How does a small protein grip a helical surface where greasy side chains lie among charged ones? The site considered here, on a DUF3310 domain-containing protein from Bifidobacterium, mixes phenylalanine, methionine and aliphatic residues with lysine, arginine, glutamate and aspartate. Burying the first group is generally favorable, while taking water away from the second has a cost. Every structure and binding outcome described here is computed, not measured.

The target's sequence is: MSDNVNHPKHYENGPFECVELTRLLSFDWGNVVKYCYRWQSKNGVEDLRKAFWYAKDATMRGMQFYCDLDCDGPHARPLLEHLAEIDWAGLSDVWKALAFGPRQKVLTVLVRKIAELENEKDGE

The starting design, a 66-residue minibinder, is: SPADIPQNEYKKGKRTVQLLQDAEGKYRGVITEGDTTREVFESDDETNAFMLIGEEALKVIEELAN

This is the structural model for those sequences.
Amino acid sequence: MSDNVNHPKHYENGPFECVELTRLLSFDWGNVVKYCYRWQSKNGVEDLRKAFWYAKDATMRGMQFYCDLDCDGPHARPLLEHLAEIDWAGLSDVWKALAFGPRQKVLTVLVRKIAELENEKDGE
Amino acid sequence: SPADIPQNEYKKGKRTVQLLQDAEGKYRGVITEGDTTREVFESDDETNAFMLIGEEALKVIEELAN
Repeated sequence: MSDNVNHPKHYENGPFECVELTRLLSFDWGNVVKYCYRWQSKNGVEDLRKAFWYAKDATMRGMQFYCDLDCDGPHARPLLEHLAEIDWAGLSDVWKALAFGPRQKVLTVLVRKIAELENEKDGE
Repeated sequence: SPADIPQNEYKKGKRTVQLLQDAEGKYRGVITEGDTTREVFESDDETNAFMLIGEEALKVIEELAN
């Protein structure tokens, strides 16, 4: 049966299609965005752990953020800023780090979010 | 500069995972529980230190969640 439970679905598929953003980014940074974008509707905290691993891999390899010189930073940044503004998926600090850099800051903010979520489960 | 780099700390239960930097600029990752503190890594590279402390924190978080 349909989703007739009494809770609003804020941006059921998000404010835009995730691929509109990820196609502008390099492979690893695109995967960071993908897992951060959908974690609440998919595998939960495990997807945030995957985002961490891709951010680590991108940082270790010195991977460029955008997919190539023709990828349009002016188009990607407004999307990231919008996600930060609306606190999409509860990750505004992640979206800010992606939008404004330094991008390795994503590592710190992801771990803090994961720790917060795990501490909430334990009733800290 | 150590003043410009936040000292990362992650807590889960009674365990604390900390990134520390000494006067020579060397990073250490430590885990403290009660009166016991153990070093889990050292690194001269800031980016590497932040990656390693994140990995250690995630291990502790996952272990305590089980």

The binder meets the target with its first strand and first helix. On the strand, N8 hydrogen-bonds to target R112, Y10 rests on V111 and R112, K11 makes a backbone hydrogen bond to N119, and K12 reaches E118 and D122. On the helix, M51, L58 and I61 cover much of the target's nonpolar surface, while E55 pairs with target K56. Each variant is built from and compared with the working design, meaning the best so far.

What happens when the binder's helix takes F50V and L58Y together? The variant is predicted to bind worse. F50 only grazes target T108, but L58 sits against F52, V111 and I114, where a larger, more polar tyrosine may fit poorly. The variant cannot be placed reliably on the target, and neither mutation can be blamed alone.

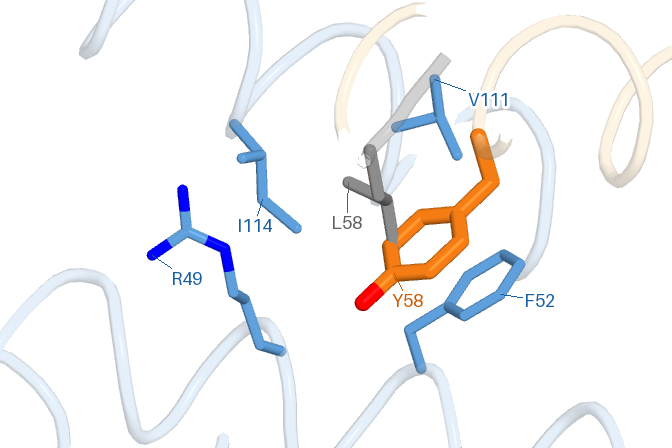
Binder mutation L58Y is shown near target R49, F52, V111 and I114, with the old side chain gray, the new one orange and target residues blue. The close-ups each come from a single predicted structure, whose polar contacts are dashed; the description keeps to bonds found in a majority of the models.

How does I61V, which removes a single carbon from the helix, fare? Predicted affinity falls. The isoleucine lies against target A115 and E118, and with valine no dependable binding arrangement emerges. The starting design may need the extra reach, and it remains the working design.

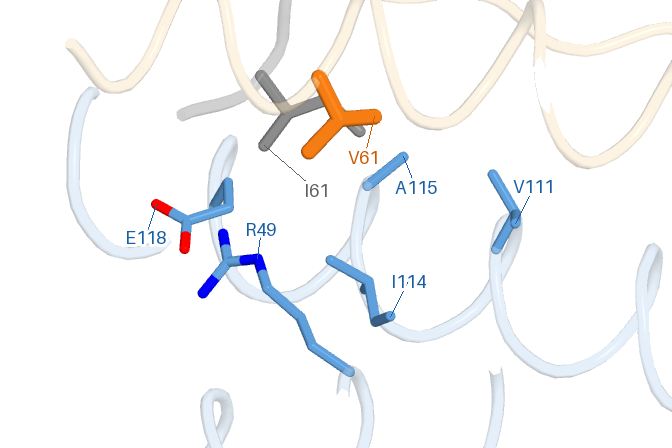
Binder mutation I61V is shown with target V111, I114, A115 and E118.

What if F50V is paired with N8I on the strand? This is predicted to improve binding greatly, and both mutations are carried forward. I8 gives up the hydrogen bond to target R112 and merely brushes T108. V50, however, settles against target L107, and binder T47 now meets Q104. A smaller residue at position 50 may let this end of the helix seat better, though the two mutations' shares are unknown.

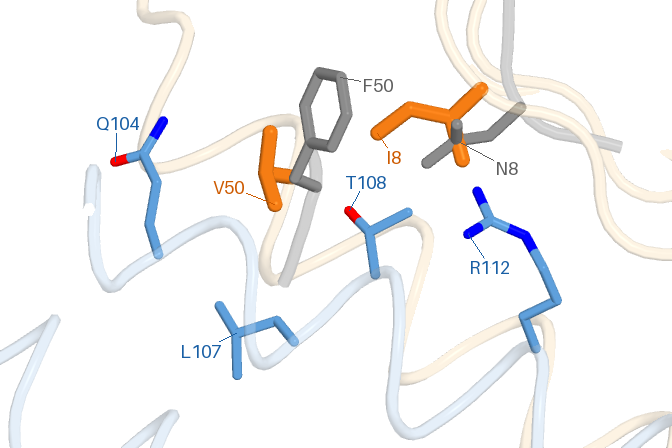
Binder mutations F50V and N8I are shown with target Q104, L107, T108 and R112.

Where do K11R on the strand and E46L, M51Q and I61E on the helix lead? Predicted affinity drops sharply, and the variant is set aside. No trustworthy complex is modelled, so the clues lie in the old contacts: M51 leans on target K56, T59, M60 and L107, and I61 on I114, A115 and E118. Making both polar could weaken that packing, and E61 might repel target E118.

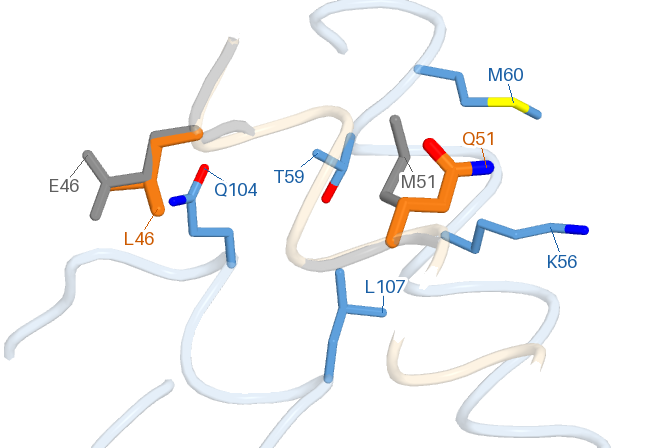
Binder mutations M51Q and E46L are overlaid on the working design's pose beside target K56, T59, M60, Q104 and L107.

What about G13S in the loop with V50Q, E55W and L58Y on the helix? The set is expected to hurt badly and is dropped. Its position on the target is uncertain, but tryptophan cannot keep the salt bridge to target K56, and glutamine puts a polar group where valine meets L107. L58Y has now appeared in two poorer variants, which is suggestive without isolating it.

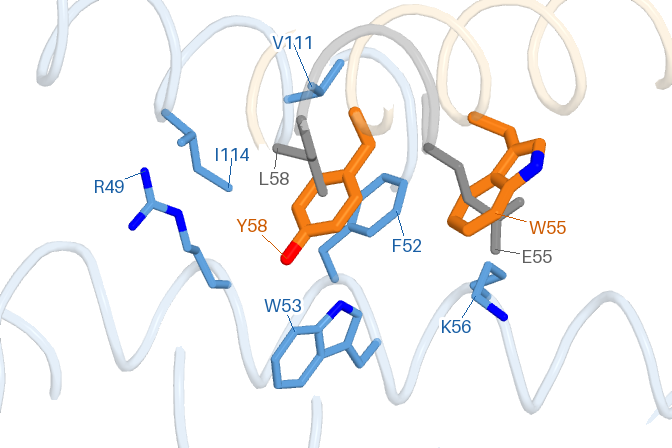
Binder mutations L58Y and E55W are shown among target F52, W53, K56, V111 and I114.

How does the binder respond to Y10R, G13L, M51I and E55K? It is predicted to bind far worse, so none is kept. With no reliable model of the new contacts, charge offers a plausible explanation. Binder K55 would face target K56, and R10 would replace a ring that lies on T108, V111 and the positively charged R112.

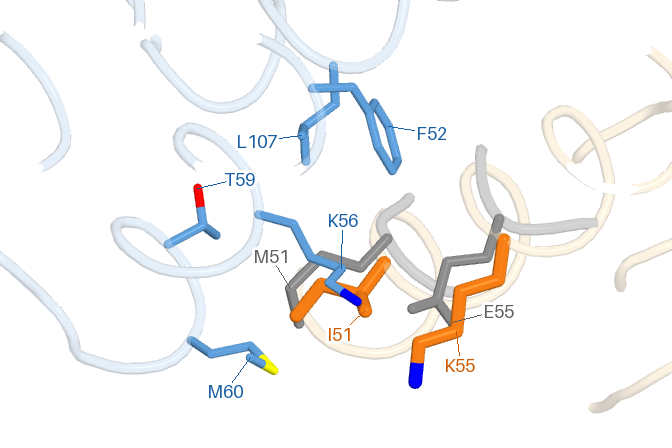
Binder mutations M51I and E55K are overlaid on the working design's pose near target F52, K56, T59, M60 and L107.

And if E55K comes with only I61L? Predicted affinity again falls steeply, and the working design stands. The binder finds no convincing placement. Turning the salt bridge with target K56 into a repulsion is the natural suspect, although leucine's different branching may also fit poorly against target I114, A115 and E118.

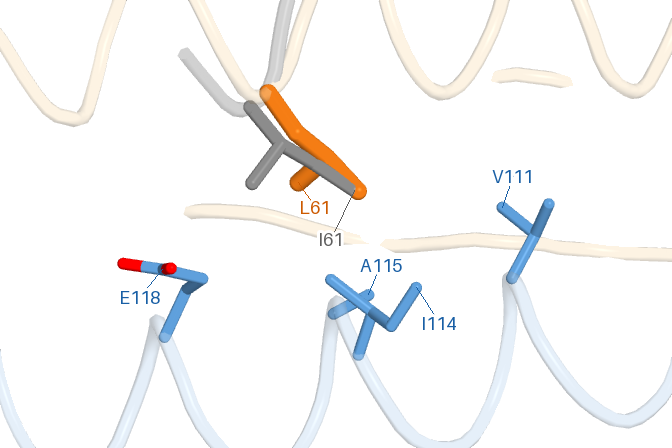
Binder mutation I61L is shown with target V111, I114, A115 and E118.

What follows from V50M, G54E, E55A and L64F, all on the helix? They are predicted to impair binding severely and are left behind. The new contacts cannot be read with confidence. G54 lies close to target F52 and V111, so glutamate could force a charge into a tight nonpolar space, while alanine at position 55 removes the partner of target K56.

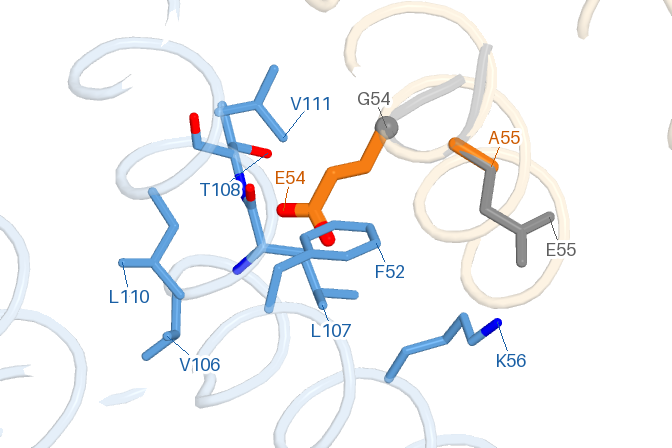
Binder mutations G54E and E55A are overlaid on the working design's pose with target F52, K56, L107 and V111.

Does Y10H on the strand make a difference by itself? It is expected to hurt, and tyrosine stays. Instead of covering target T108, V111 and R112, the histidine touches E118 and hydrogen-bonds to its backbone. The binder shifts, bringing its P6 against target R112 and taking K12 away from E118 and D122. The smaller, more polar ring may hold the strand in place less well.

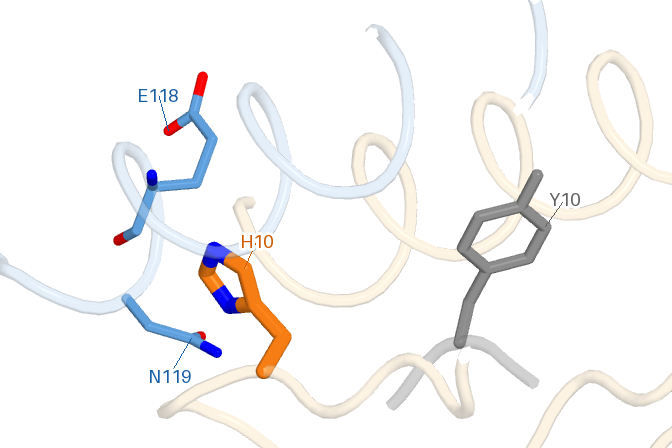
Binder mutation Y10H is shown near target E118 and N119, with the old binder overlaid on the new pose.

What does an aromatic ring do on the helix, in M51F? This variant is predicted to bind much worse and is discarded. Methionine fits among target K56, T59, M60 and L107, whereas phenylalanine yields no credible complex. Both are hydrophobic, so the likely trouble is shape: a broad, rigid ring may not fit there.

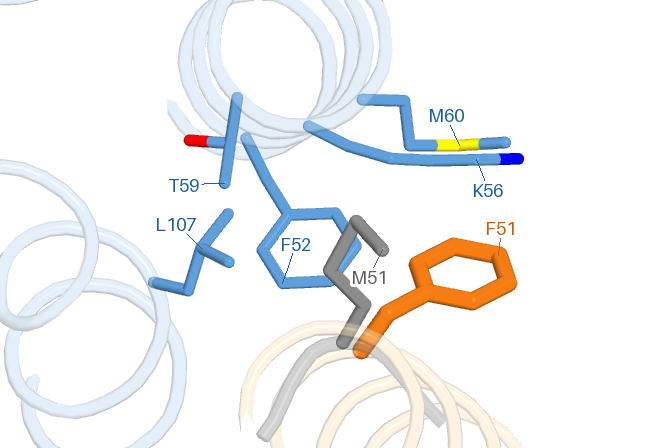
Binder mutation M51F is shown with target F52, K56, T59, M60 and L107.

How much does removing one hydroxyl, through Y10F, matter? Predicted affinity falls, so Y10 remains. The ring moves from target T108, V111 and R112 to V111, I114 and A115 as the binder shifts. New contacts form, including a salt bridge from binder K12 to target E118, but T47 loses a hydrogen bond to target Q104 and E55 leaves F52. In this design, the hydroxyl may help set the binder's alignment.

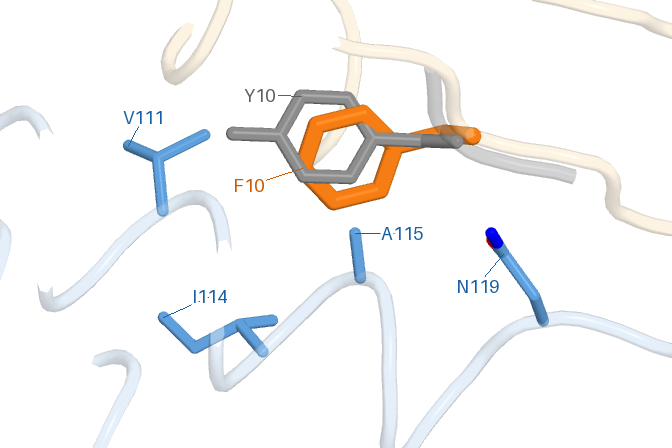
Binder mutation Y10F is shown near target V111, I114, A115 and N119, with the old binder overlaid on the new pose.

What comes of trimming a strand lysine with K12A? Predicted affinity rises sharply, and the mutation joins the working design. Lysine lies along target E118 and forms a salt bridge with D122, while alanine only skims N119. Elsewhere, binder L58 gains a backbone hydrogen bond to target R49, and I61 loses contact with I114. These contacts do not fully explain the gain, though exposed salt bridges often contribute little because water competes for both charges.

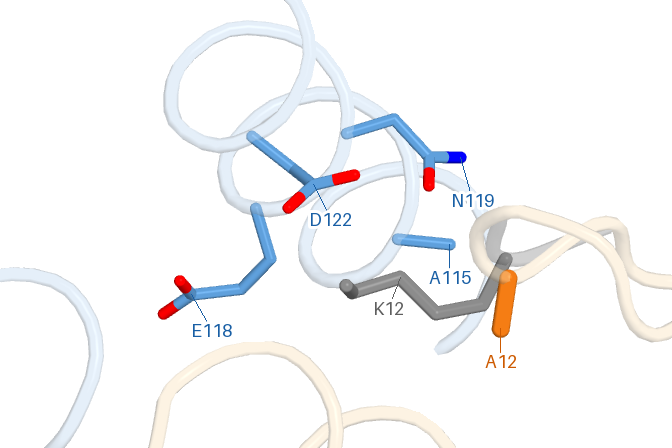
Binder mutation K12A is shown with target A115, E118, N119 and D122.

How do K11Q on the strand and G54A on the helix turn out? They are predicted to impair binding greatly, and neither is kept. Q11 preserves the backbone hydrogen bond to target N119, while A54 presses on F52 and L107. Binder M51 gains contact with L107 and E62 pairs with target R49, but V50 leaves L107 and L58 loses its bond to R49. The added methyl may wedge the helix out of position, although G54A is not tested alone.

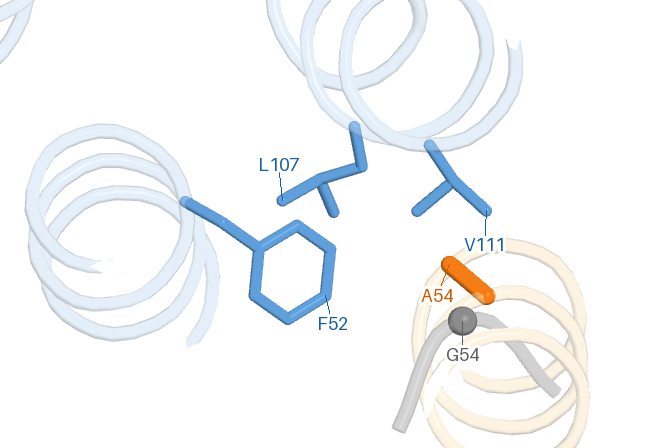
Binder mutation G54A is shown with target F52, L107 and V111.

What of K11R and A12I on the strand, combined with M51I and I61V on the helix? The variant is predicted to bind better and becomes the working design. R11 keeps the backbone bond to target N119, and I12 reaches A115. I51 retains target K56 and M60 but not T59, V61 meets I114 and E118, and binder L64 now rests on E118. The new nonpolar contact at position 12 may help, but no mutation can claim the credit. I61V alone is unfavorable in the starting design, so its cost here is either absent or outweighed.

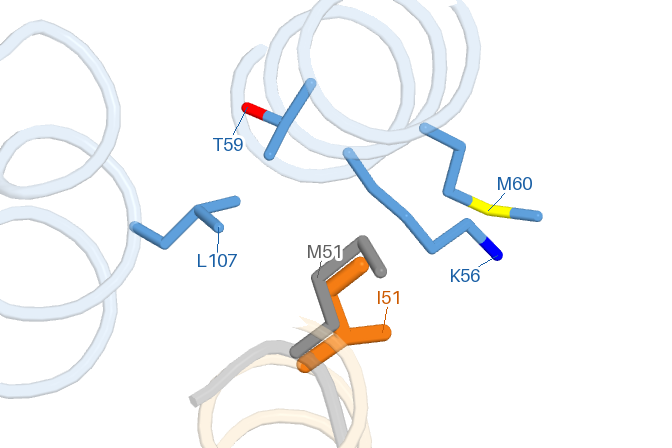
Binder mutation M51I is shown with target K56, T59, M60 and L107.

Where does the design stand with Y10F and Q21A plus the reversals R11K and V61I? Predicted affinity is about the same, so the working design holds. F10 keeps tyrosine's contacts, K11 keeps the bond to target N119, and position 21, on the second strand, makes no lasting contact. Binder I61 picks up target A115 as I12 loses it, one of several exchanges that may cancel out.

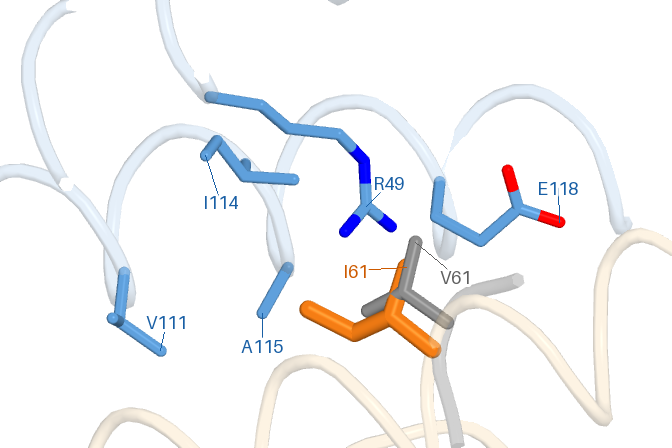
Binder mutation V61I is shown with target V111, I114, A115 and E118.

What if Y10F comes with K14D in the loop? Predicted binding hardly changes, and the pair is not adopted. Position 14 has no consistent contact with the target, and F10 again lies on target T108, V111 and R112. The earlier penalty for losing the hydroxyl seems to depend on the surrounding design.

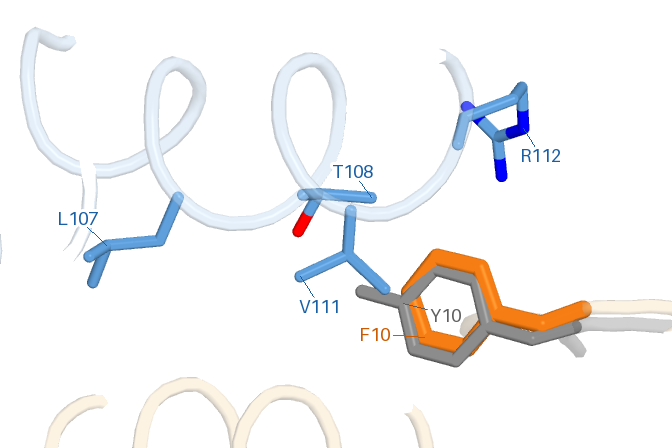
Binder mutation Y10F is shown with target L107, T108, V111 and R112.

What does L64Q do near the end of the helix? It is expected to make little difference, and leucine stays. Glutamine keeps the contact with target E118 and adds a hydrogen bond to D122. At the edge of the interface, that bond may simply replace one to water.

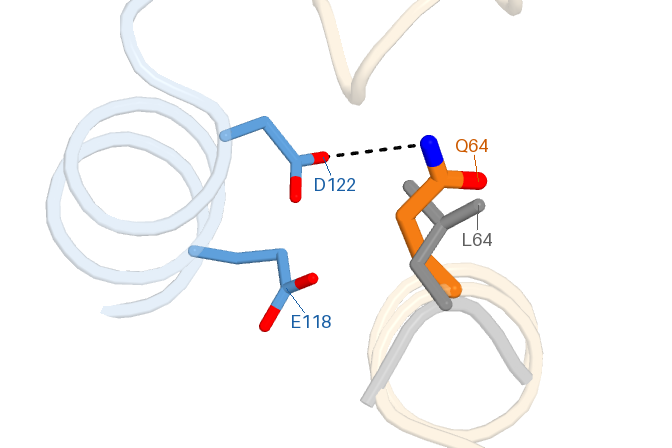
Binder mutation L64Q is shown with target E118 and D122.

The best design overall carries N8I, K11R, K12I, F50V, M51I and I61V, and is predicted to bind far better than the start, with a confidently modelled interface. Its sequence is: SPADIPQIEYRIGKRTVQLLQDAEGKYRGVITEGDTTREVFESDDETNAVILIGEEALKVVEELAN

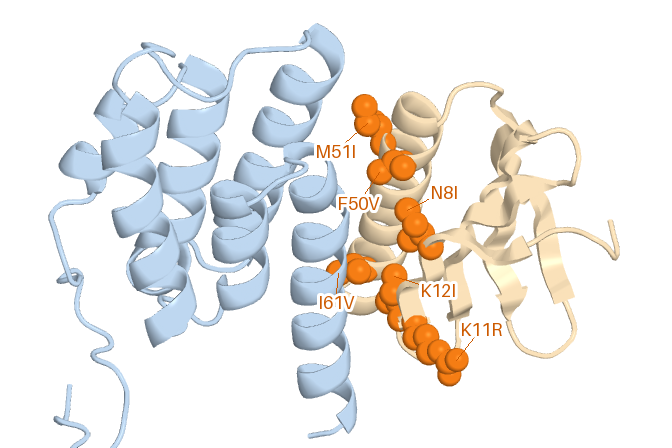
The final complex is shown with the target pale blue, the binder pale orange and the side chains that differ from the start as orange spheres.

The predictions favor a binder helix with compact nonpolar side chains: valine at 50 against target L107, isoleucine or methionine at 51 against K56 and M60, leucine at 58 against F52, V111 and I114, and valine or isoleucine at 61 near E118. They also favor keeping binder G54 where space appears tight, E55 opposite target K56, and T47 beside target Q104. Position 64 accepts leucine or glutamine.

On the binder's strand, they favor tyrosine at 10 over target T108, V111 and R112, with phenylalanine tolerated in some settings. Position 11 bonds to target N119 through the backbone, as does G13 in the loop, and position 12 does better with alanine than lysine, with isoleucine also fitting. The clearest things to avoid are phenylalanine at 51 and histidine at 10. Variants with several mutations also warn, less directly, against enlarging 54, replacing the acid at 55, placing tyrosine at 58, or making the helix's central nonpolar contacts polar.